Side-chain replacements in a minibinder against SpoVG

The target is the bacterial septation protein SpoVG.

Target sequence: MQITDVRIQIIKSPRNKLMAFASLTIDDALVIKDFQIFSATSGCFVGMPSRKMPDGTWRETVFAISTELSEQIKQTILRAYEDEINKPENRPDHNP

Starting minibinder sequence: GPTLADQIQMILAMMRNGLRHGLPTRPEAAIFSDLLSDLMVDLEAEIEAAGGETPESAARVARLRREIREVEDEFRRYLAQ

Here is the predicted structure of the unmutated complex.
Amino acid sequence: MQITDVRIQIIKSPRNKLMAFASLTIDDALVIKDFQIFSATSGCFVGMPSRKMPDGTWRETVFAISTELSEQIKQTILRAYEDEINKPENRPDHNP
Amino acid sequence: GPTLADQIQMILAMMRNGLRHGLPTRPEAAIFSDLLSDLMVDLEAEIEAAGGETPESAARVARLRREIREVEDEFRRYLAQ
């Protein structure tokens, strides 16, 4: 199983810790959307795709059950996120 | 986009799922704790900016703080073994 593409959608005016969404393509054949990227003081965290339930709680719809795959997904997405925020059109000099 | 309360619930859901599958790590616990703390501060600031607490928002904050405490305690117990 190989991650063959990563796409990042940066949230333009974040007023909270959720900074971006990501999608992965697996084996050029399967797309998984709606991974989340949160920014914390300790670093960034990658959340798995989730759906909001009627009671206001959230349920993950896709997740890795092995540490190896979980880390592979997280690192792949975080690298793509760092590349995306460092593109000239996405780098604010000052964001009032 | 997801509200501040939505983001807190998304984080709690991730933590609960990790516990169910035996996946918590110490670096993740630190990140979750920072996120939850920061989001709660932002939520309380948002409530204050909107004119202060109502009975409804006070109950929501209390419920979220209880859930956060419960899940963080479970994380610590898991990682202590």

Every structure and binding outcome described here is a computed prediction, and none comes from an experimental measurement.

If p.Ile11Gln is introduced into the starting binder, our first working design, the prediction is for essentially no change in binding. Ile11, in the binder's first helix, rests against target Phe38, and glutamine does the same. Elsewhere, binder Gln7 loses its hydrogen bond to target Asn16, while binder Met15 and Leu23 pick up contacts. Such gains and losses may offset one another. We keep isoleucine.

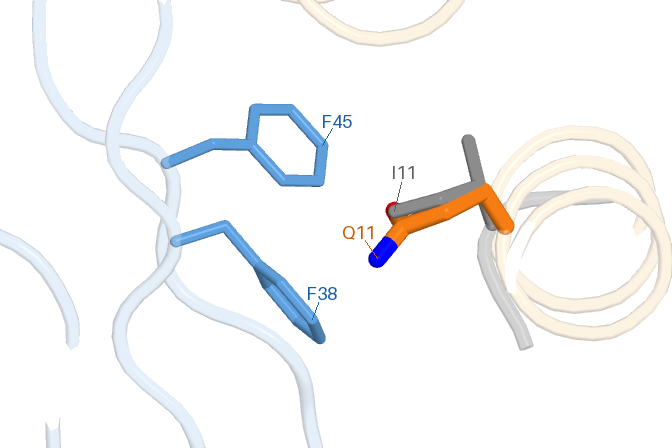
The p.Ile11Gln site, with the old side chain in gray, the new one in orange, and target Phe38 and Phe45 in blue. These views use one predicted model apiece and draw its polar contacts as dashes; the text counts only contacts that most of the models share.

For p.Gln9Met, predicted binding stays level with that of the working design. Gln9, also in the first helix, lies against target Trp58, whereas methionine only grazes the ring. A more hydrophobic side chain might seem a natural partner for tryptophan, but it can contribute little unless it settles against it. The replacement is not kept.

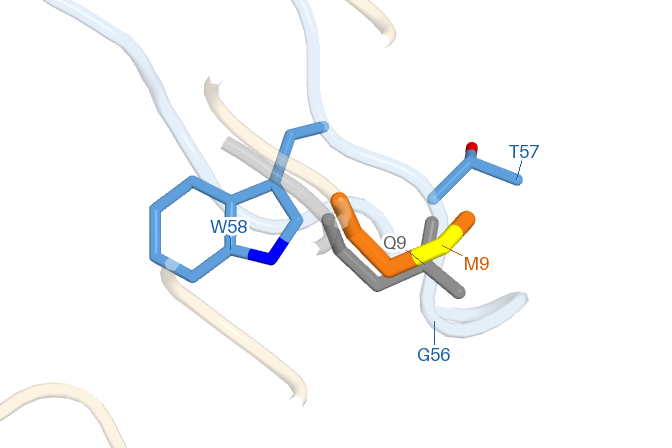
The p.Gln9Met site with target Gly56, Thr57 and Trp58.

Following p.Leu4Phe, modelled binding is much the same. Leu4, near the start of the first helix, touches target Asn16, and the larger phenylalanine reaches target Arg15 as well. Meanwhile, binder Gln7 loses its packing against target Leu18, and binder Ile11 leaves target Phe38. An added local contact need not improve the interface as a whole, and Leu4 stays.

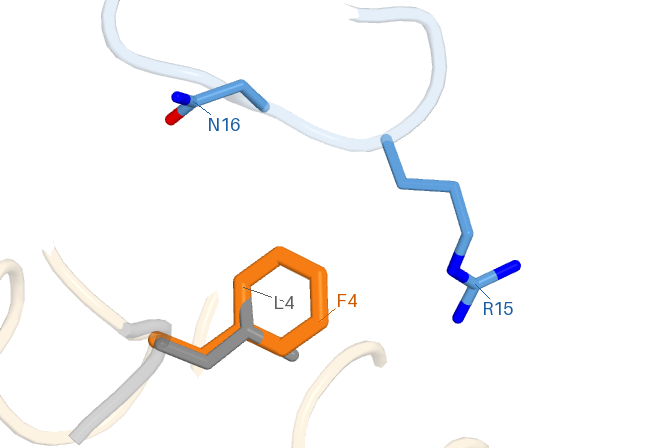
The p.Leu4Phe site with target Arg15 and Asn16.

With p.Leu4Met, the complex is predicted to remain about as stable as before. Where leucine rests on target Asn16, methionine only brushes that residue and its neighbor Arg15. Since leucine, phenylalanine and methionine perform alike, binder position 4 probably contributes little. The working design is unchanged.

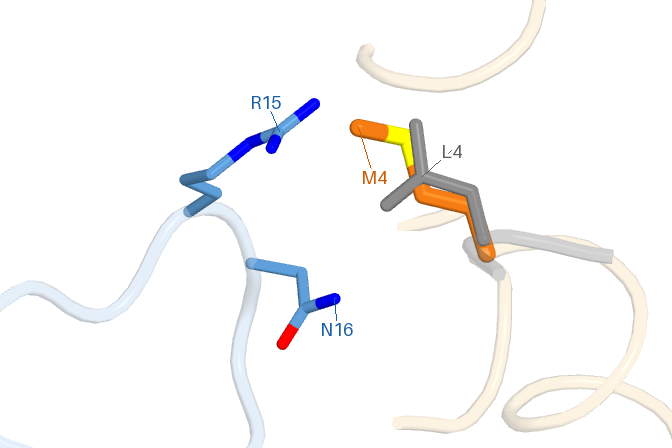
The p.Leu4Met site with target Arg15 and Asn16.

The p.Leu35Trp mutant is predicted to bind the target less well. Leu35, in the binder's second helix, sits against target Lys17, Phe38 and Ala40. With tryptophan there is no reliable placement, so its contacts cannot be described. A reasonable inference is that the rigid double ring is too bulky for a space that accommodates leucine. We retain Leu35.

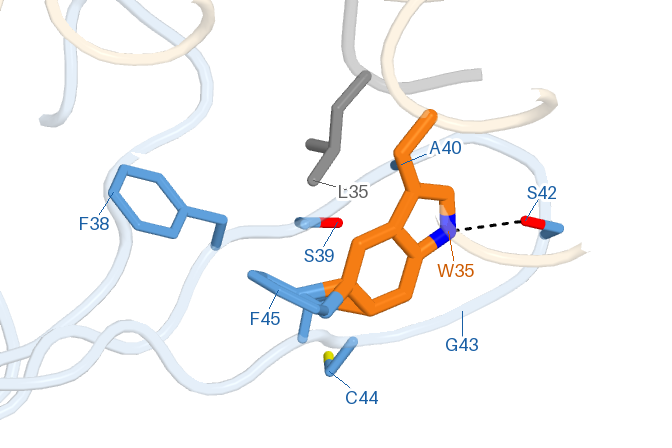
The p.Leu35Trp site with target residues including Phe38, Ala40 and Phe45.

If p.Ala13Leu is introduced, binding is expected to hold steady. Ala13, in the first helix, touches target Trp58, and leucine extends that contact to target Arg59 and Glu60. Binder Met10 also reaches target Phe38. There appears to be room for a larger side chain, though the contacts do not explain why filling it brings no benefit. Alanine remains.

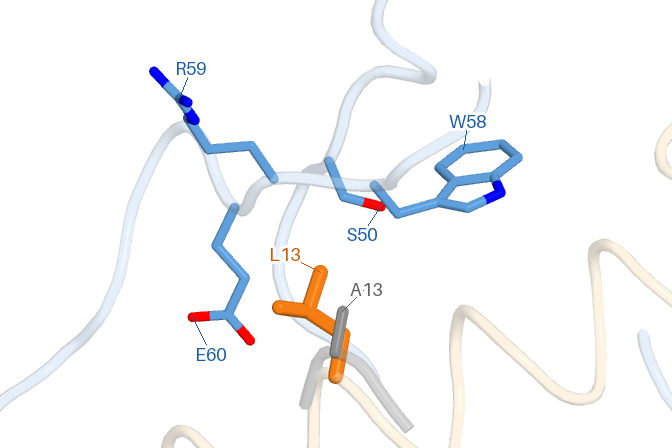
The p.Ala13Leu site with target Ser50, Trp58, Arg59 and Glu60.

For p.His21Asn, computed binding is about equal to that of the working design. His21, in the first helix, lays its ring against Phe63 and Ile65 in a target loop. The smaller asparagine makes only glancing contact with them, so close packing here seems dispensable, at least with a compact polar substitute. We keep histidine.

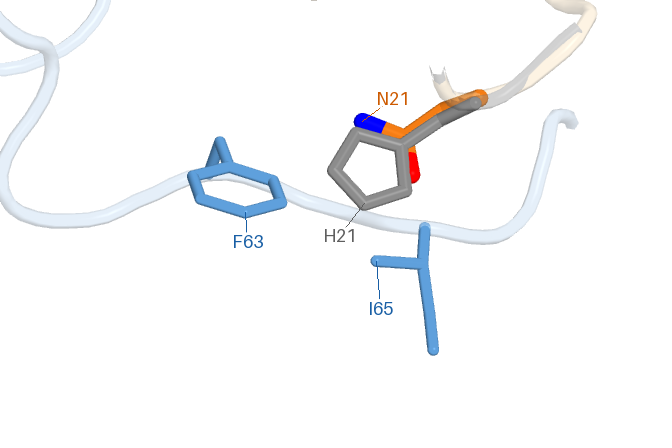
The p.His21Asn site with target Phe63 and Ile65.

Following p.Met10Gln, predicted binding is essentially unaltered. Met10, in the first helix, lies against target Gln36 and Trp58. Glutamine, which has a similar length, preserves the Trp58 contact and forms a hydrogen bond to Gln36. Elsewhere, binder Asp38 gains hydrogen bonds to target Thr41, while binder Asp6 and Gln7 lose some packing. The exchange appears even, and it is not carried forward.

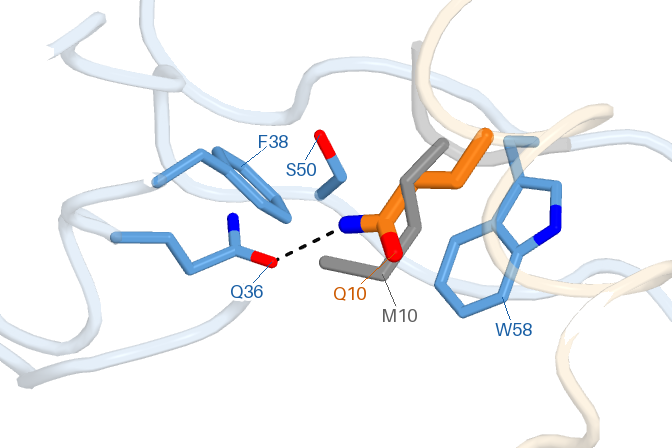
The p.Met10Gln site with target Gln36, Phe38, Ser50 and Trp58.

Owing to p.Asp38Glu, the modelled complex strengthens. Asp38, in the second helix, simply rests against target Lys17. Glutamate keeps that contact, forms a salt bridge with the lysine, touches target Ala40, and hydrogen bonds to both the backbone and the side chain of target Thr41. The charge is the same, so the likely advantage is reach: an extra methylene group brings the carboxylate to its partners. This mutant becomes the working design.

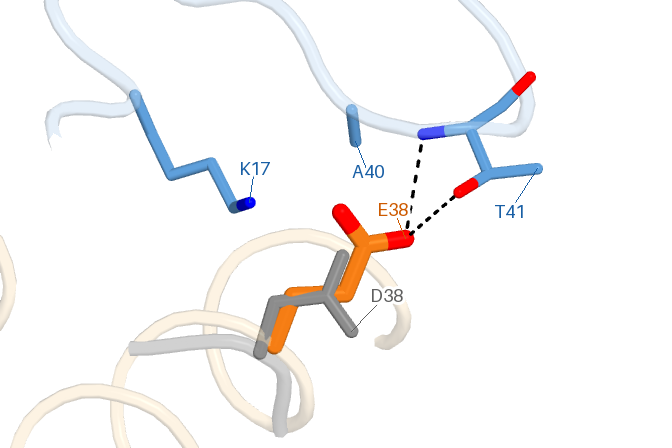
The p.Asp38Glu site with target Lys17, Ala40 and Thr41.

The p.Glu38Ile mutant is expected to bind more weakly than this new working design. Isoleucine still touches target Lys17, but a hydrocarbon side chain cannot reproduce the salt bridge or the hydrogen bonds to target Thr41. Binder Asp42 also loses its salt bridge to Lys17. Binder Asp34 takes over hydrogen bonding to Thr41, apparently without making up the loss. Glu38 stays.

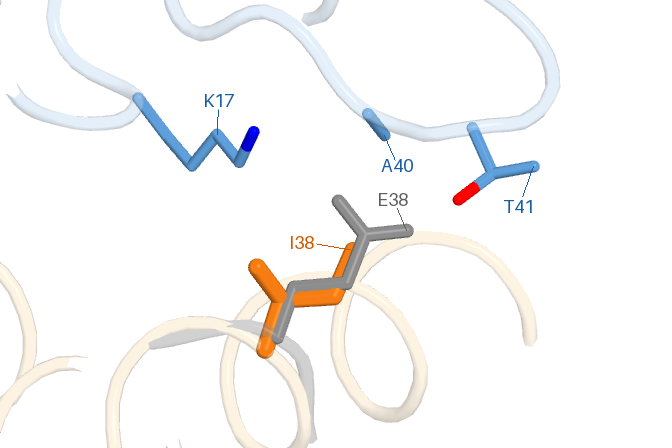
The p.Glu38Ile site with target Lys17, Ala40 and Thr41.

If p.Met10Val is introduced, the prediction is for impaired binding. In the working design, Met10 spans target Gln36, Phe38 and Trp58, while the short, branched valine reaches only Trp58. Recall that glutamine is tolerated here in the starting binder. Together, these mutants suggest that length and flexibility matter more at this position than hydrophobicity alone. We retain methionine.

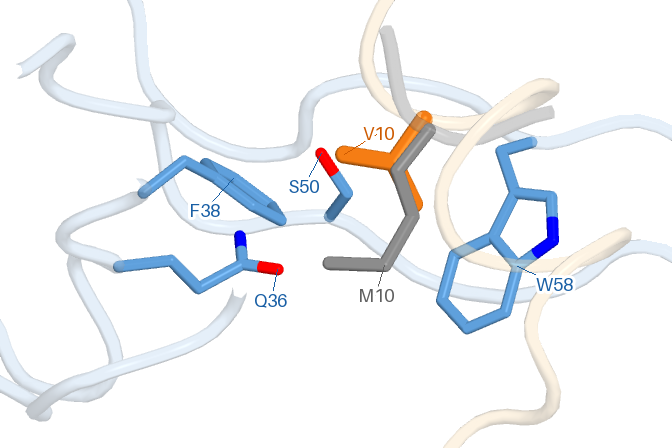
The p.Met10Val site with target Gln36, Phe38, Ser50 and Trp58.

For p.Glu46Lys, predicted binding remains at about the level of the working design. Glu46, in the second helix, forms a salt bridge with target Arg15 in the starting complex, but it has no persistent target contact in the working design. Lysine finds none either. Tolerance of a full charge reversal suggests that this position is peripheral, and we leave it as glutamate.

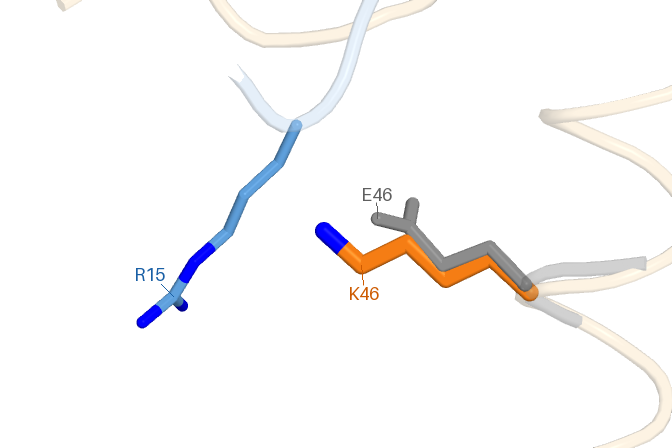
The p.Glu46Lys site with target Arg15.

Following p.Leu35Met, computed binding shows no clear change. Binder Leu35 now lies against target Phe38, Ser39 and Ala40. Methionine keeps Phe38 and Ala40, gives up Ser39, and reaches target Lys17 and Phe45. In contrast to tryptophan, a flexible hydrophobic chain of roughly leucine's size seems able to fit this surface. With no advantage to the replacement, leucine stays.

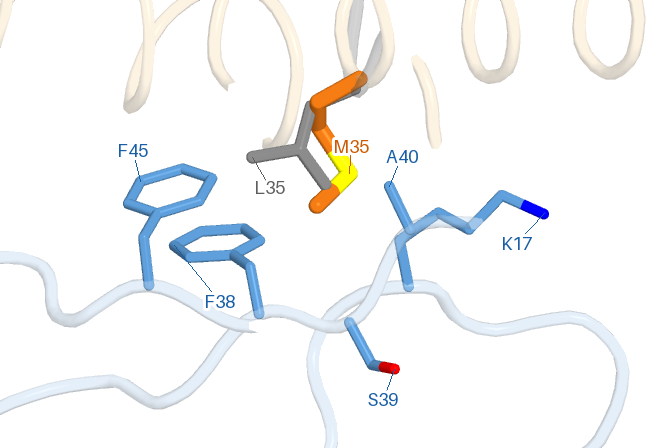
The p.Leu35Met site with target Lys17, Phe38, Ser39, Ala40 and Phe45.

Owing to p.His21Met, the complex is predicted to weaken. Histidine contacts target Phe63 and Ile65, whereas methionine holds only Phe63, and binder Gln9 also loses its contact with target Trp58. Lost packing at position 21 is an incomplete explanation, because asparagine hardly touches either loop residue and is tolerated. The site may prefer a compact or polar side chain. His21 is retained.

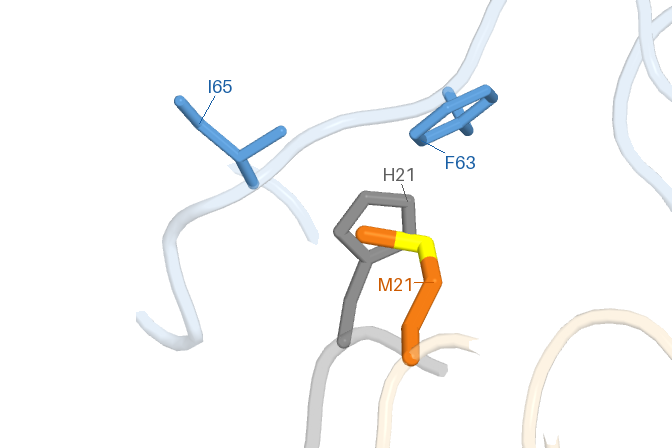
The p.His21Met site with target Phe63 and Ile65.

The p.Gln9Gly mutant is predicted to bind about as well as the working design. Removing the side chain leaves only a faint contact with target Trp58, where glutamine lies against the ring. This agrees with the methionine result and suggests that the interface depends little on binder position 9. Glycine, which generally favors helices less than glutamine does, is not adopted.

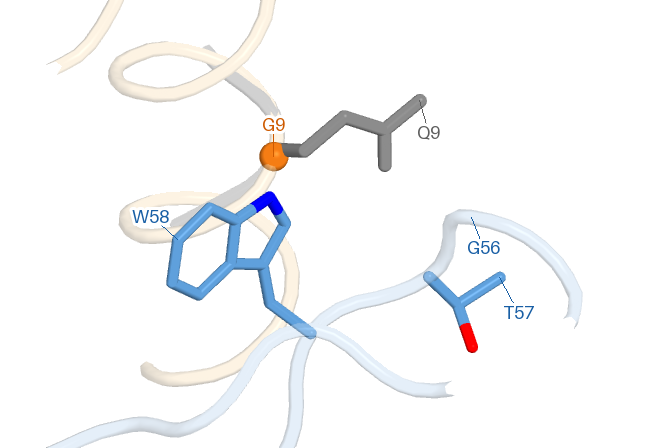
The p.Gln9Gly site with target Gly56, Thr57 and Trp58.

If p.Phe32Gln is introduced, binding is expected to improve. Phe32, in the second helix, rests on target Phe45, and so does glutamine. The differences lie nearby: binder Leu35 gains target Lys17 and Phe45, and binder Glu28 no longer sits close to the like-charged target Glu71. Binder Met14 gains target Glu60, although both it and binder Met10 leave target Phe38. Removing the ring may let neighboring side chains settle and ease charge repulsion. Gln32 joins Glu38 in the working design.

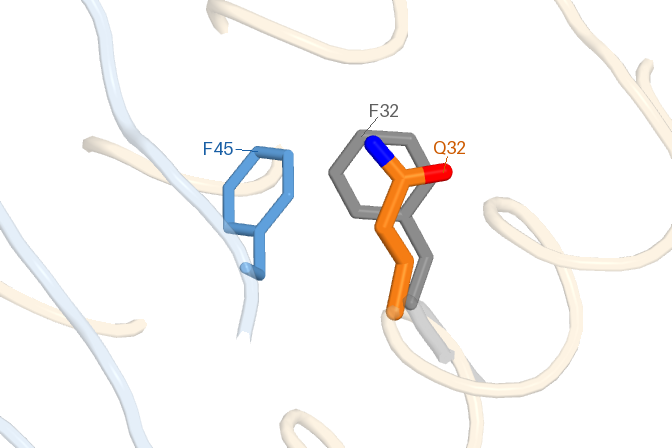
The p.Phe32Gln site with target Phe45.

For p.Gly18Gln, predicted binding improves relative to the working design. Gly18, in the first helix, has no lasting contact with the target, and glutamine only skims target Phe45 and Lys74. Binder Ile31 gains a contact with target Cys44. These modest changes do not readily explain the result. One possibility is that replacing a flexible glycine steadies the helix in its bound shape. We carry Gln18 forward.

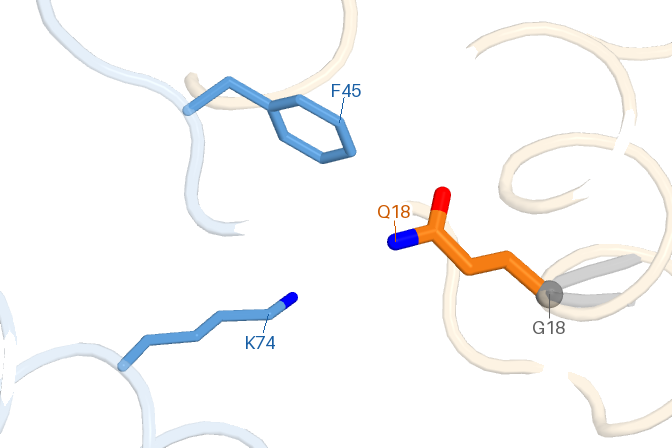
The p.Gly18Gln site with target Phe45 and Lys74.

Following p.Met14Ala, modelled binding is enhanced. Met14, in the first helix, contacts target Phe45, Gly47 and Glu60. Alanine keeps only Phe45, while binder Met10 regains target Phe38. The long side chain may have crowded this part of the interface, and a small residue that favors helices may allow a better fit. Ala14 enters the working design.

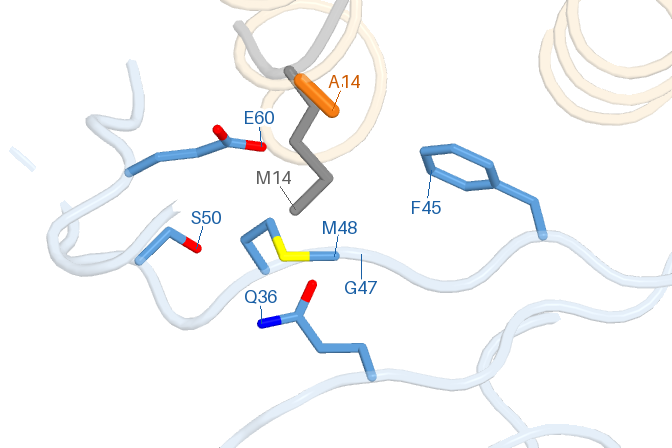
The p.Met14Ala site with target residues including Phe45, Gly47 and Glu60.

The best design of the series therefore carries p.Met14Ala + p.Gly18Gln + p.Phe32Gln + p.Asp38Glu. It is predicted to bind far better than the starting design, and its interface is modelled with confidence.

Final minibinder sequence: GPTLADQIQMILAAMRNQLRHGLPTRPEAAIQSDLLSELMVDLEAEIEAAGGETPESAARVARLRREIREVEDEFRRYLAQ

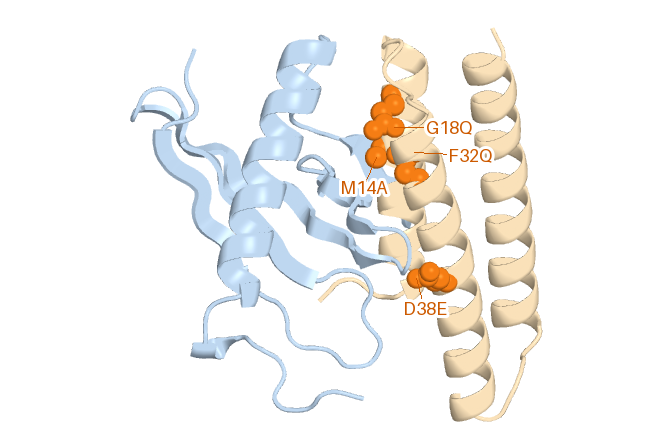
The whole final complex, with the target in pale blue, the binder in pale orange, and the side chains that differ from the start as orange spheres.

Against SpoVG, the predictions favor a binder that covers the target's aromatic residues with side chains of well-matched size. In the first helix, position 10 does best with a long, flexible residue such as methionine, which spans target Gln36, Phe38 and Trp58. Alanine is preferred to methionine at position 14, facing target Phe45, and glutamine to glycine at position 18. Histidine or asparagine suits position 21, beside target Phe63 and Ile65.

In the second helix, the predictions favor glutamine over phenylalanine at position 32, leucine or methionine at position 35 against target Phe38 and Ala40, and glutamate at position 38, which in the final design touches target Lys17 and hydrogen bonds to target Thr41. Other polar contacts complete the modelled interface, though no mutant tests them directly. Binder Asp6, Glu28 and Asp42 form salt bridges with target Lys52, Lys74 and Lys17, respectively, and binder Gln7, Asn17 and Asp34 hydrogen bond to target Asn16, Glu60 and Ser42.

The predictions argue against a short, branched valine at binder position 10, methionine at 21, a bulky tryptophan at 35 and a nonpolar isoleucine at 38. The replacements examined at positions 4, 9, 11, 13 and 46 make little difference to predicted binding, even when they add contacts.